# A nanobody against a PemK/MazF family toxin

A glutamate on one of the target's helices faces three nanobody side chains at once: two arginines and a serine. The target is a PemK/MazF family toxin from a type II toxin-antitoxin system of Chloroflexota, and the binder is a 119-residue nanobody, numbered sequentially along its chain.

Target sequence: MRGNLKQQAKSQNGNRSNIGGVREARGNLLVCLSRNSAIPLLTGITIAPLTTRIRDIPSEVVLTPEEDGVPETCVVNTDNIQTIQKENLRGLITELSPVRMKEVMEAVRFSLGFDDFE

Starting nanobody: QVQLVESGGGLVQPGGSLRLSCAASGSISRSFRVGWYRQAPGEQRESVASMRKGGITAYADSVKGRFTISRDNAKNTVALQMNSLKPEDTAVYYCHATLLVDGEVRHYWGQGTQVTVSS

The two are predicted to dock like this:
Amino acid sequence: MRGNLKQQAKSQNGNRSNIGGVREARGNLLVCLSRNSAIPLLTGITIAPLTTRIRDIPSEVVLTPEEDGVPETCVVNTDNIQTIQKENLRGLITELSPVRMKEVMEAVRFSLGFDDFE
Amino acid sequence: QVQLVESGGGLVQPGGSLRLSCAASGSISRSFRVGWYRQAPGEQRESVASMRKGGITAYADSVKGRFTISRDNAKNTVALQMNSLKPEDTAVYYCHATLLVDGEVRHYWGQGTQVTVSS
Repeated sequence: MRGNLKQQAKSQNGNRSNIGGVREARGNLLVCLSRNSAIPLLTGITIAPLTTRIRDIPSEVVLTPEEDGVPETCVVNTDNIQTIQKENLRGLITELSPVRMKEVMEAVRFSLGFDDFE
Repeated sequence: QVQLVESGGGLVQPGGSLRLSCAASGSISRSFRVGWYRQAPGEQRESVASMRKGGITAYADSVKGRFTISRDNAKNTVALQMNSLKPEDTAVYYCHATLLVDGEVRHYWGQGTQVTVSS
């Protein structure tokens, strides 16, 4: 996929754009959710893991190699949001397009119960 | 098997409106995602608007507030209401859907409909 080639070319300096980036940590793929302005200030980073188990529910966003540049078809699981140490993040695999990242953030909104609170 | 057919494209003046419609030959009510993409000459195809399960929508920044995606389950159609059109919206617009078929995600595309915004 063309996106993967671009992501492989990014150096360590390319890692400074973290929101919406798909990265690896401890053998697992994840998408970074922390706002870019907070990342230099915090030791942790908020992420949603990627998983190949597709449940077809609103809290999951299906990613594909063809559209998103991930290694295989998977989902962003926003029901399992976590904070991890920034030092555990590895290099950028791909970066979700703006519309795709908006879909992820809407799934986060759903998972965090915003509709139940408003 | 799903076939998608777009309609509603055409020539319109800046500031005008168009409504695109996408008719599906098979049910798309079970799709993970339906949406609209566009491609201008020499450009990459880009997502314009999408709707996921539960009616959750997303829009490109360039069209947010001007375009509205909607779905009519009774007619098995997806629509894109396009208001306040600008010359930069000129492109071929494609209807798109994804479904899970036998454990694999399948992509379905329409043939495209031309939208031209020009004085």

That glutamate, Glu103, belongs to a largely acidic site that also includes the target's Asp56, Glu67 and Glu106, with nonpolar surface at Ile54, Val62 and Val99. All structures and binding effects here are computed, and none has been tested by experiment. Each mutant is made from the working design, the best so far, and compared with it.

## CDR1 and CDR2 at the acidic face

The binder's Phe32, in CDR1, rests against target Ile54, Asp56 and Val62. The Phe32→Tyr mutant is predicted to bind far less well than the working design. No reliable pose emerges, perhaps because this partly nonpolar patch cannot accommodate an added hydroxyl.

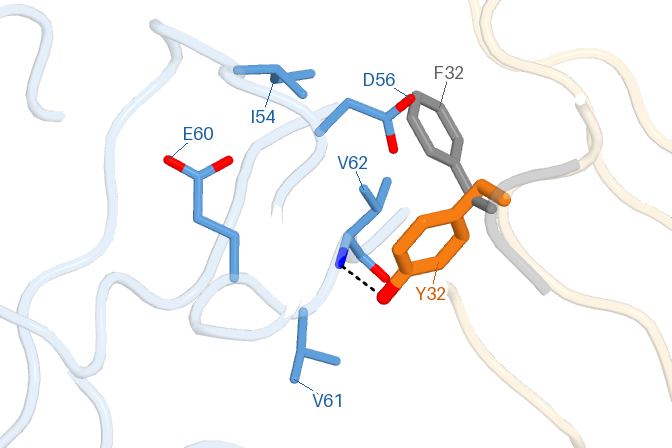
Phe32→Tyr near target Ile54, Asp56 and Val62, with the old side chain gray, the new one orange and target residues blue. These views use one predicted model apiece and draw its polar contacts as dashes; the text follows the consensus of the predictions, so the two can differ.

Lys53, in CDR2, lies against target Asp56 and forms a salt bridge with it. The Lys53→Ser substitution is predicted to be roughly neutral for binding. Serine hydrogen-bonds to the same aspartate, suggesting that a neutral donor can stand in for the charge. The working design keeps lysine.

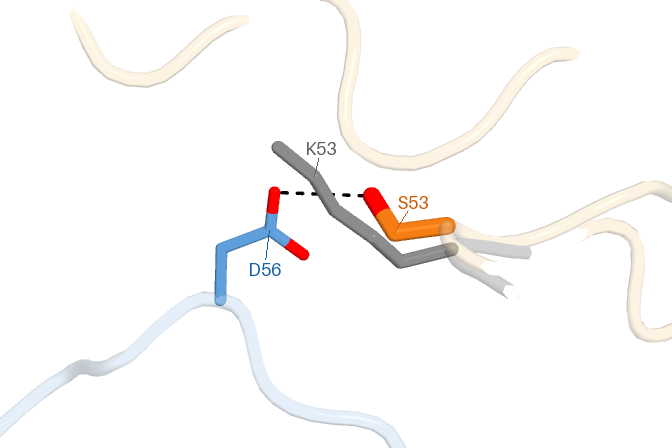
Lys53→Ser beside target Asp56.

The binder's Arg52 leans on target Glu103 and hydrogen-bonds to the backbone of Pro58, Glu60 and Glu103. When introduced into this binder, Arg52→Lys greatly impairs predicted binding. The complex cannot be modelled with confidence, so positive charge alone is apparently not what this position needs.

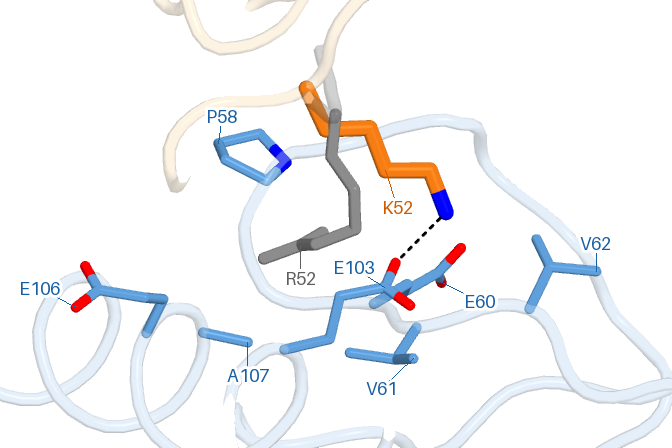
Arg52→Lys among target Pro58, Glu60, Val61 and Glu103.

Phe32→His/Ile56→Val alters both the ring on the target's Ile54 patch and a CDR2 side chain touching target Glu106. This mutant falls short of the working design in predicted binding, and its placement is uncertain. A more polar ring or a shorter aliphatic group could each weaken packing, but their effects cannot be separated.

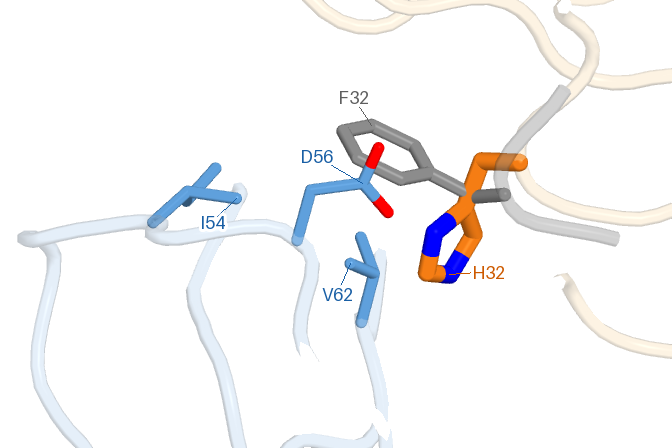
Phe32→His with target Ile54, Asp56 and Val62.

Arg33, in CDR1, forms salt bridges with target Glu67 and Glu103 and lies against both Glu103 and the like-charged Arg100. The Arg33→Ala substitution badly hurts modelled binding, leaving no dependable pose. A methyl group cannot span two carboxylates, and that loss probably outweighs any relief from repulsion.

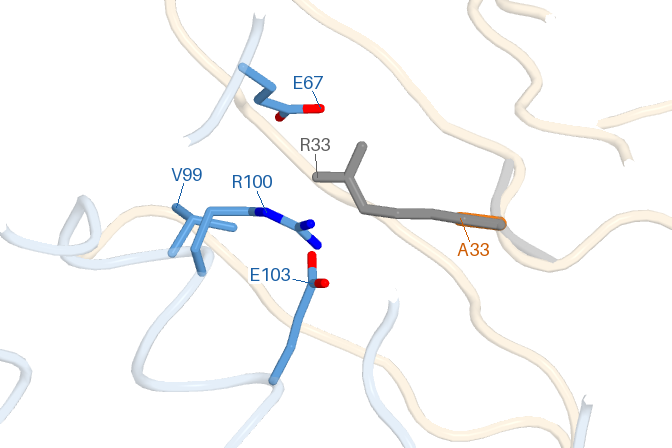
Arg33→Ala, laid onto the earlier pose, with target Glu67, Arg100 and Glu103.

## CDR3 and the edge of the site

The binder's Val105, in CDR3, sits against target Thr64 and Thr73. Introducing Val105→Lys sharply impairs predicted binding, and the nanobody finds no convincing placement. A compact, branched side chain may fit these threonines better than a long, charged one that is costly to remove from water.

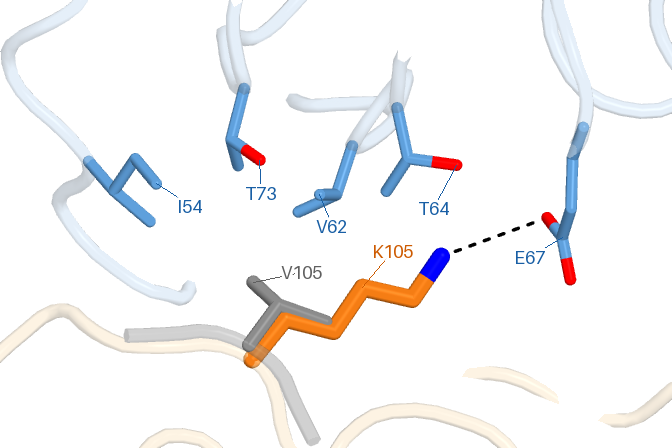
Val105→Lys near target Thr64 and Thr73.

Leu100, also in CDR3, only grazes target Ile54. The Leu100→Arg mutant is predicted to bind far better than the working design, and replaces it. Arginine likewise just brushes Ile54, while the binder's Lys53 gains contact with target Ile57 and its Val105 loses Thr64. These shifts hardly explain the gain, though attraction to the acidic surface may contribute.

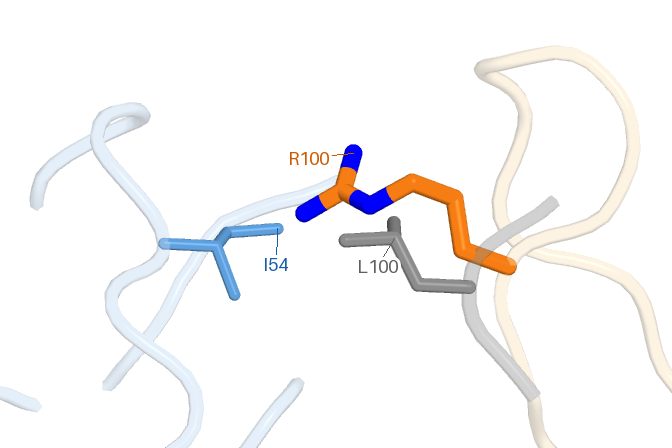
Leu100→Arg beside target Ile54.

The binder's new Arg100, with its faint contact to target Ile54, next undergoes Arg100→Phe. The substitution is expected to hurt binding severely, and no trustworthy pose is found. As with the original leucine, a hydrophobic side chain fares worse, which hints that charge matters more here than contact with the isoleucine.

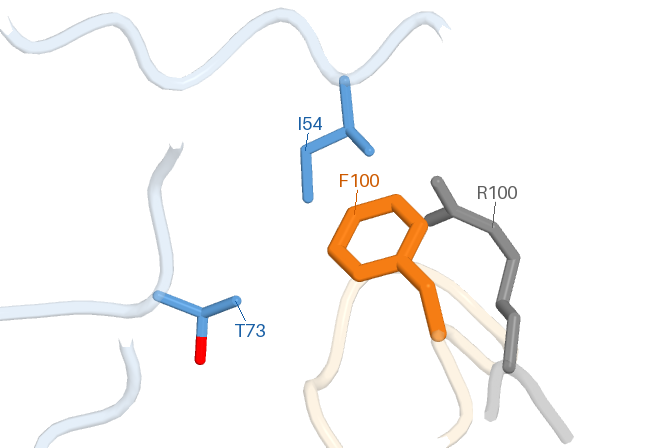
Arg100→Phe, laid onto the earlier pose, with target Ile54 and Thr73.

Tyr59→Gln/Arg100→Val changes two peripheral binder residues: the CDR2 tyrosine skims target Val99 and Lys102, and the arginine skims Ile54. Together the substitutions greatly impair predicted binding and leave the pose unresolved. Losing the arginine could be enough to account for this, but the glutamine's share is unknown.

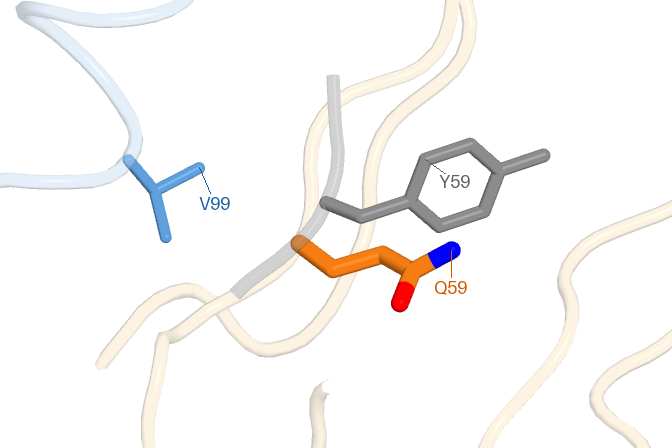
Tyr59→Gln near target Val99.

## CDR2 between the aspartate loop and the helix

In the working design, Lys53 lies along target Asp56, Ile57 and Pro58, salt-bridged to the aspartate. The Lys53→Glu mutant's predicted binding is far weaker. Glutamate touches only Pro58, and the binder's Phe32 loses Ile54 and Asp56, although its Arg100 picks up a salt bridge to Asp56. Since serine is tolerated, repulsion between carboxylates is a likelier cause than the missing positive charge.

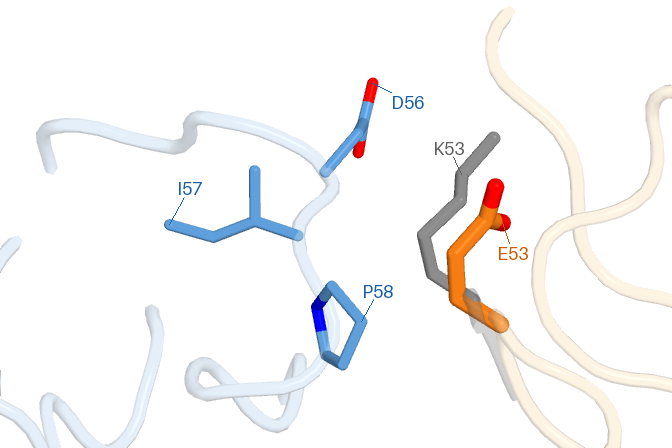
Lys53→Glu with target Asp56, Ile57 and Pro58.

The binder's Tyr59 makes only glancing contact with target Val99 and Lys102. The Tyr59→Trp substitution leaves computed binding about the same. Tryptophan touches the same pair just as lightly, so its larger ring seems to add no useful packing, and tyrosine stays.

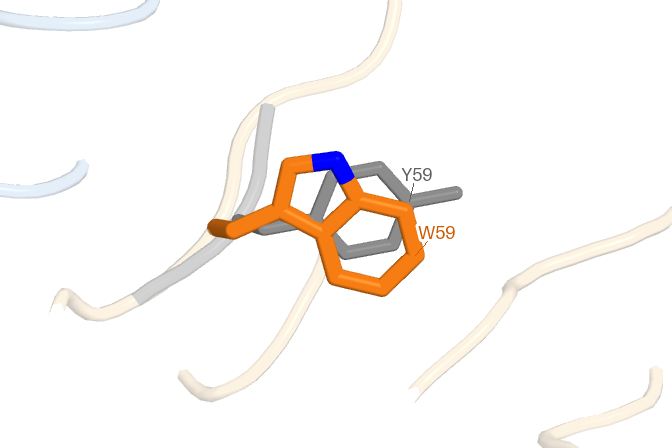
Tyr59→Trp, with no target residue close enough to be drawn.

The binder's Ser50 hydrogen-bonds to target Glu103. Placed in this nanobody, Ser50→Arg strongly impairs predicted binding, with no well-defined complex. Although its charge complements the glutamate, arginine probably crowds a spot already served by the binder's Arg33 and close to the target's Arg100.

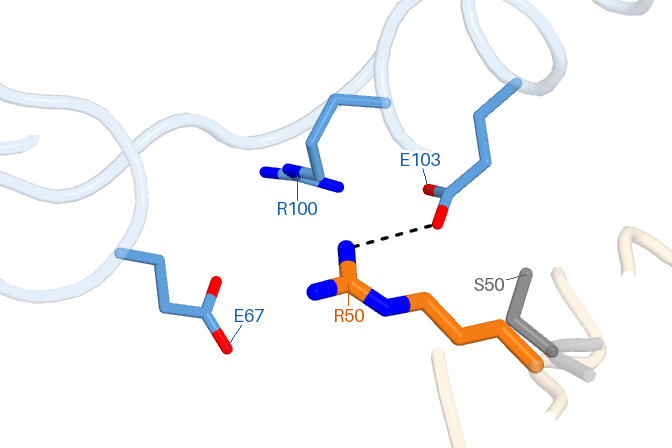
Ser50→Arg near target Glu67, Arg100 and Glu103.

Arg52→Tyr/Ile56→Trp puts two aromatic rings into CDR2. The arginine it replaces holds the target backbone at Pro58, Glu60 and Glu103 and touches Val61 and Glu103, while the isoleucine touches Glu106. The mutant is predicted to trail the working design by a wide margin and has no reliable pose. Either ring might be too bulky against the helix.

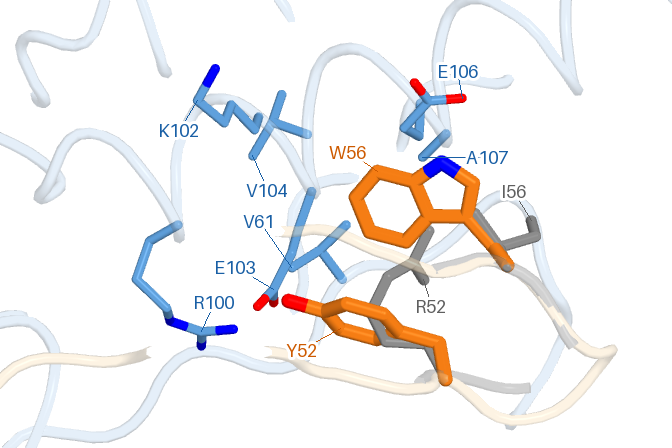
Arg52→Tyr/Ile56→Trp, laid onto the earlier pose, with target Val61, Glu103 and Glu106.

Ala58, in CDR2, sits against target Glu103 in the working design. The Ala58→Phe substitution hurts predicted binding heavily, and no pose is convincing. Where a methyl group already reaches the helix, there is probably little room for a phenyl ring.

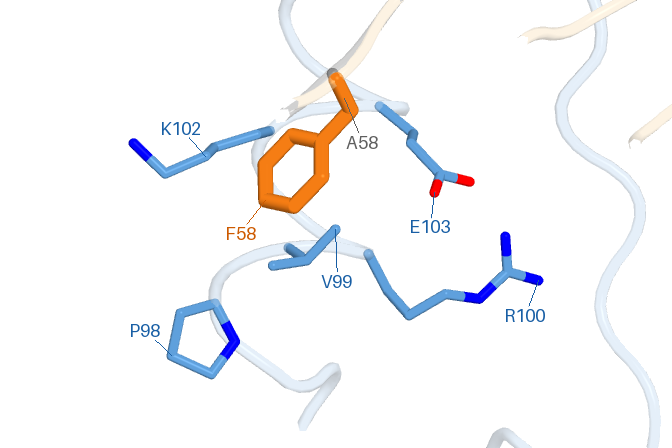
Ala58→Phe, laid onto the earlier pose, with target Val99, Lys102 and Glu103.

## The strand at Val62 and the glutamates beside it

The binder's Thr98, in CDR3, has no consistent contact with the target. Introducing Thr98→Leu improves predicted binding, and the substitution joins the working design. Leucine reaches target Val62 and Thr64, plausibly filling a gap with nonpolar surface.

Nearby, the binder's Arg33 gains a hydrogen bond to the Val62 backbone and a salt bridge to Asp68, and its His107 meets Glu67. Arg33 stops packing on target Glu103 but keeps that salt bridge, while Arg52 loses its bond to the Glu103 backbone.

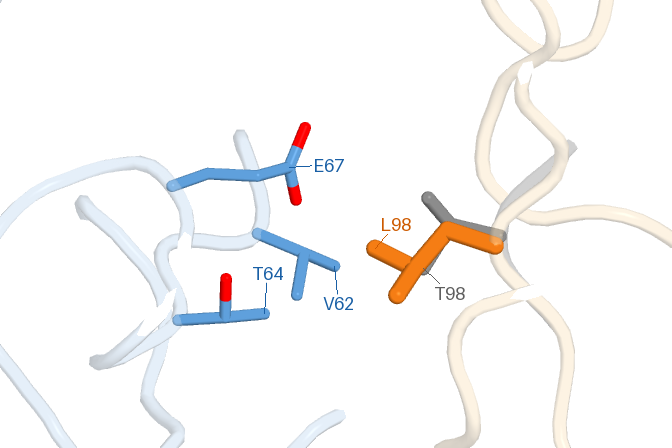
Thr98→Leu with target Val62, Thr64 and Glu67.

Arg52→Tyr/Lys53→Ile replaces adjacent basic residues in CDR2. The arginine bonds to the target backbone at Pro58 and Glu60 and touches Val61 and Glu103, and the lysine pairs with Asp56. The mutant's modelled binding is far poorer than the working design's, with no settled pose. Tyrosine may fit badly and isoleucine offers Asp56 no polar partner, but neither is tested alone.

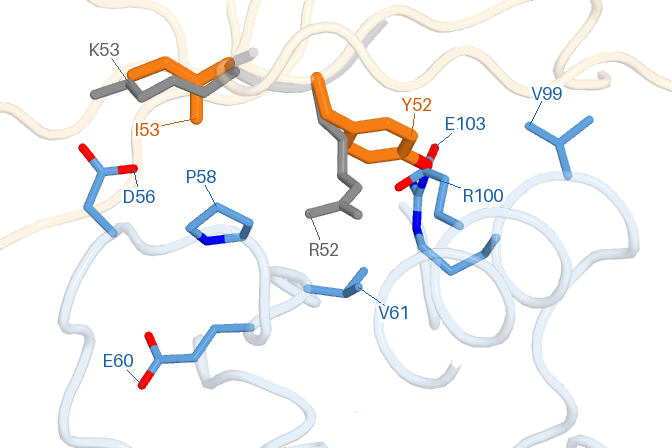
Arg52→Tyr/Lys53→Ile, laid onto the earlier pose, with target Asp56, Pro58, Glu60 and Glu103.

The binder's Arg33 now bridges target Glu67, Asp68 and Glu103, bonds to the Val62 backbone and lies against Arg100. The Arg33→Ile substitution is predicted to be very damaging to binding. Isoleucine scarcely reaches target Arg100 and Glu103, and the binder's His107 loses its packing on Glu67 as Tyr37 gains it. Nonpolar bulk apparently cannot replace the charged network.

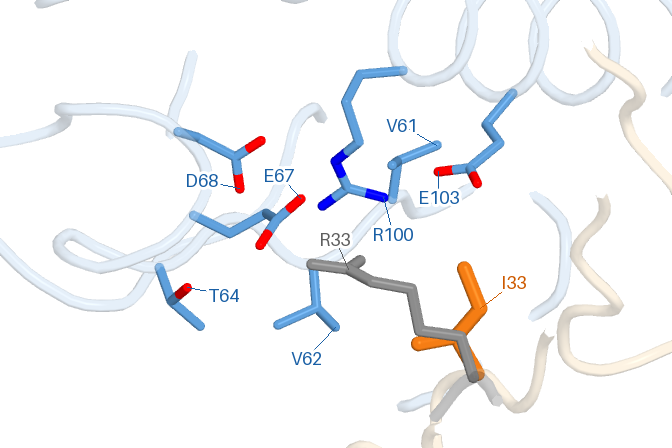
Arg33→Ile among target Val62, Glu67, Asp68, Arg100 and Glu103.

Arg33→Ile/Ser50→Ala removes that same network along with the serine's hydrogen bond to target Glu103. In this binder, the pair greatly impairs predicted binding and yields no credible pose. Because Arg33→Ile is so costly alone, the result says little about alanine at position 50.

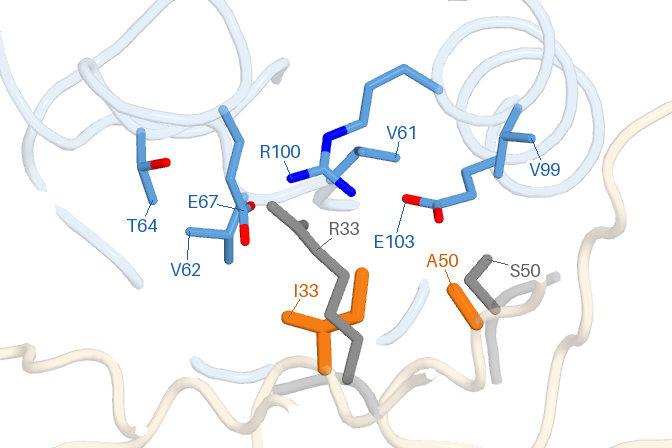
Arg33→Ile/Ser50→Ala, laid onto the earlier pose, with target Glu67, Arg100 and Glu103.

Arg52→Leu/Gly54→Ser changes two CDR2 residues. The arginine bonds to the target backbone at Pro58 and Glu60 and touches Val61 and Glu103, whereas the glycine has no lasting contact. This mutant outperforms the working design in predicted binding and is carried forward.

Leucine packs against target Glu103 without the backbone bonds, and serine makes no steady contact. The binder's Ala58 gains target Val99, and Lys53 stops packing on Asp56 while keeping its salt bridge. Leucine may fit more snugly, or serine may steady the loop, but neither can be credited separately.

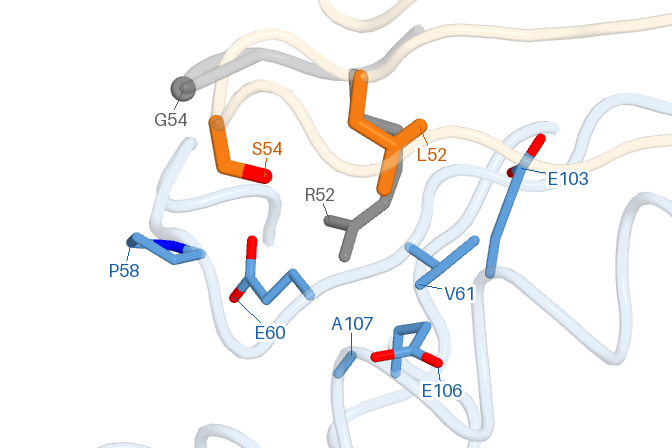
Arg52→Leu/Gly54→Ser near target Pro58, Glu60, Val61 and Glu103.

## The whole interface

The best design overall carries Arg52→Leu/Gly54→Ser/Thr98→Leu/Leu100→Arg. It is predicted to bind far better than the starting nanobody, and its interface is modelled with confidence.

Final nanobody: QVQLVESGGGLVQPGGSLRLSCAASGSISRSFRVGWYRQAPGEQRESVASMLKSGITAYADSVKGRFTISRDNAKNTVALQMNSLKPEDTAVYYCHALLRVDGEVRHYWGQGTQVTVSS

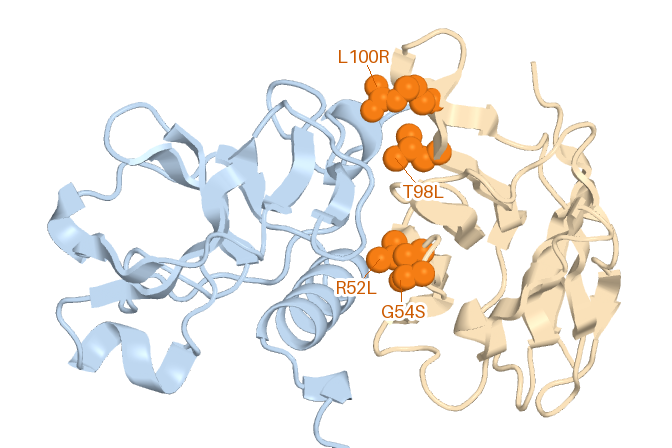
The final complex, with the target pale blue, the binder pale orange and side chains that differ from the start shown as orange spheres.

The predictions favor a polar center built on the binder's Arg33, which engages target Glu67, Asp68 and Glu103, with a small hydrogen-bonding Ser50 beside it. Target Asp56 is best met by a donor at binder position 53, either lysine or serine. Arginine is preferred at binder position 100, despite little direct contact.

Around that center, the models favor well-sized nonpolar side chains from the binder: Phe32 on target Ile54 and Val62, Leu98 on Val62 and Thr64, and Val105 on Thr73. Position 52 accepts arginine or, alongside Ser54, leucine, so its bonds to the target backbone appear dispensable in that setting. Position 59 tolerates either tyrosine or tryptophan.

In the binder, the predictions disfavor an acid at 53, bulk at 50 or 58, tyrosine at 32, lysine at 52 or 105, and nonpolar replacements for the arginines at 33 and 100. Tyrosine at 52 is also suspect, though it appears only in double mutants.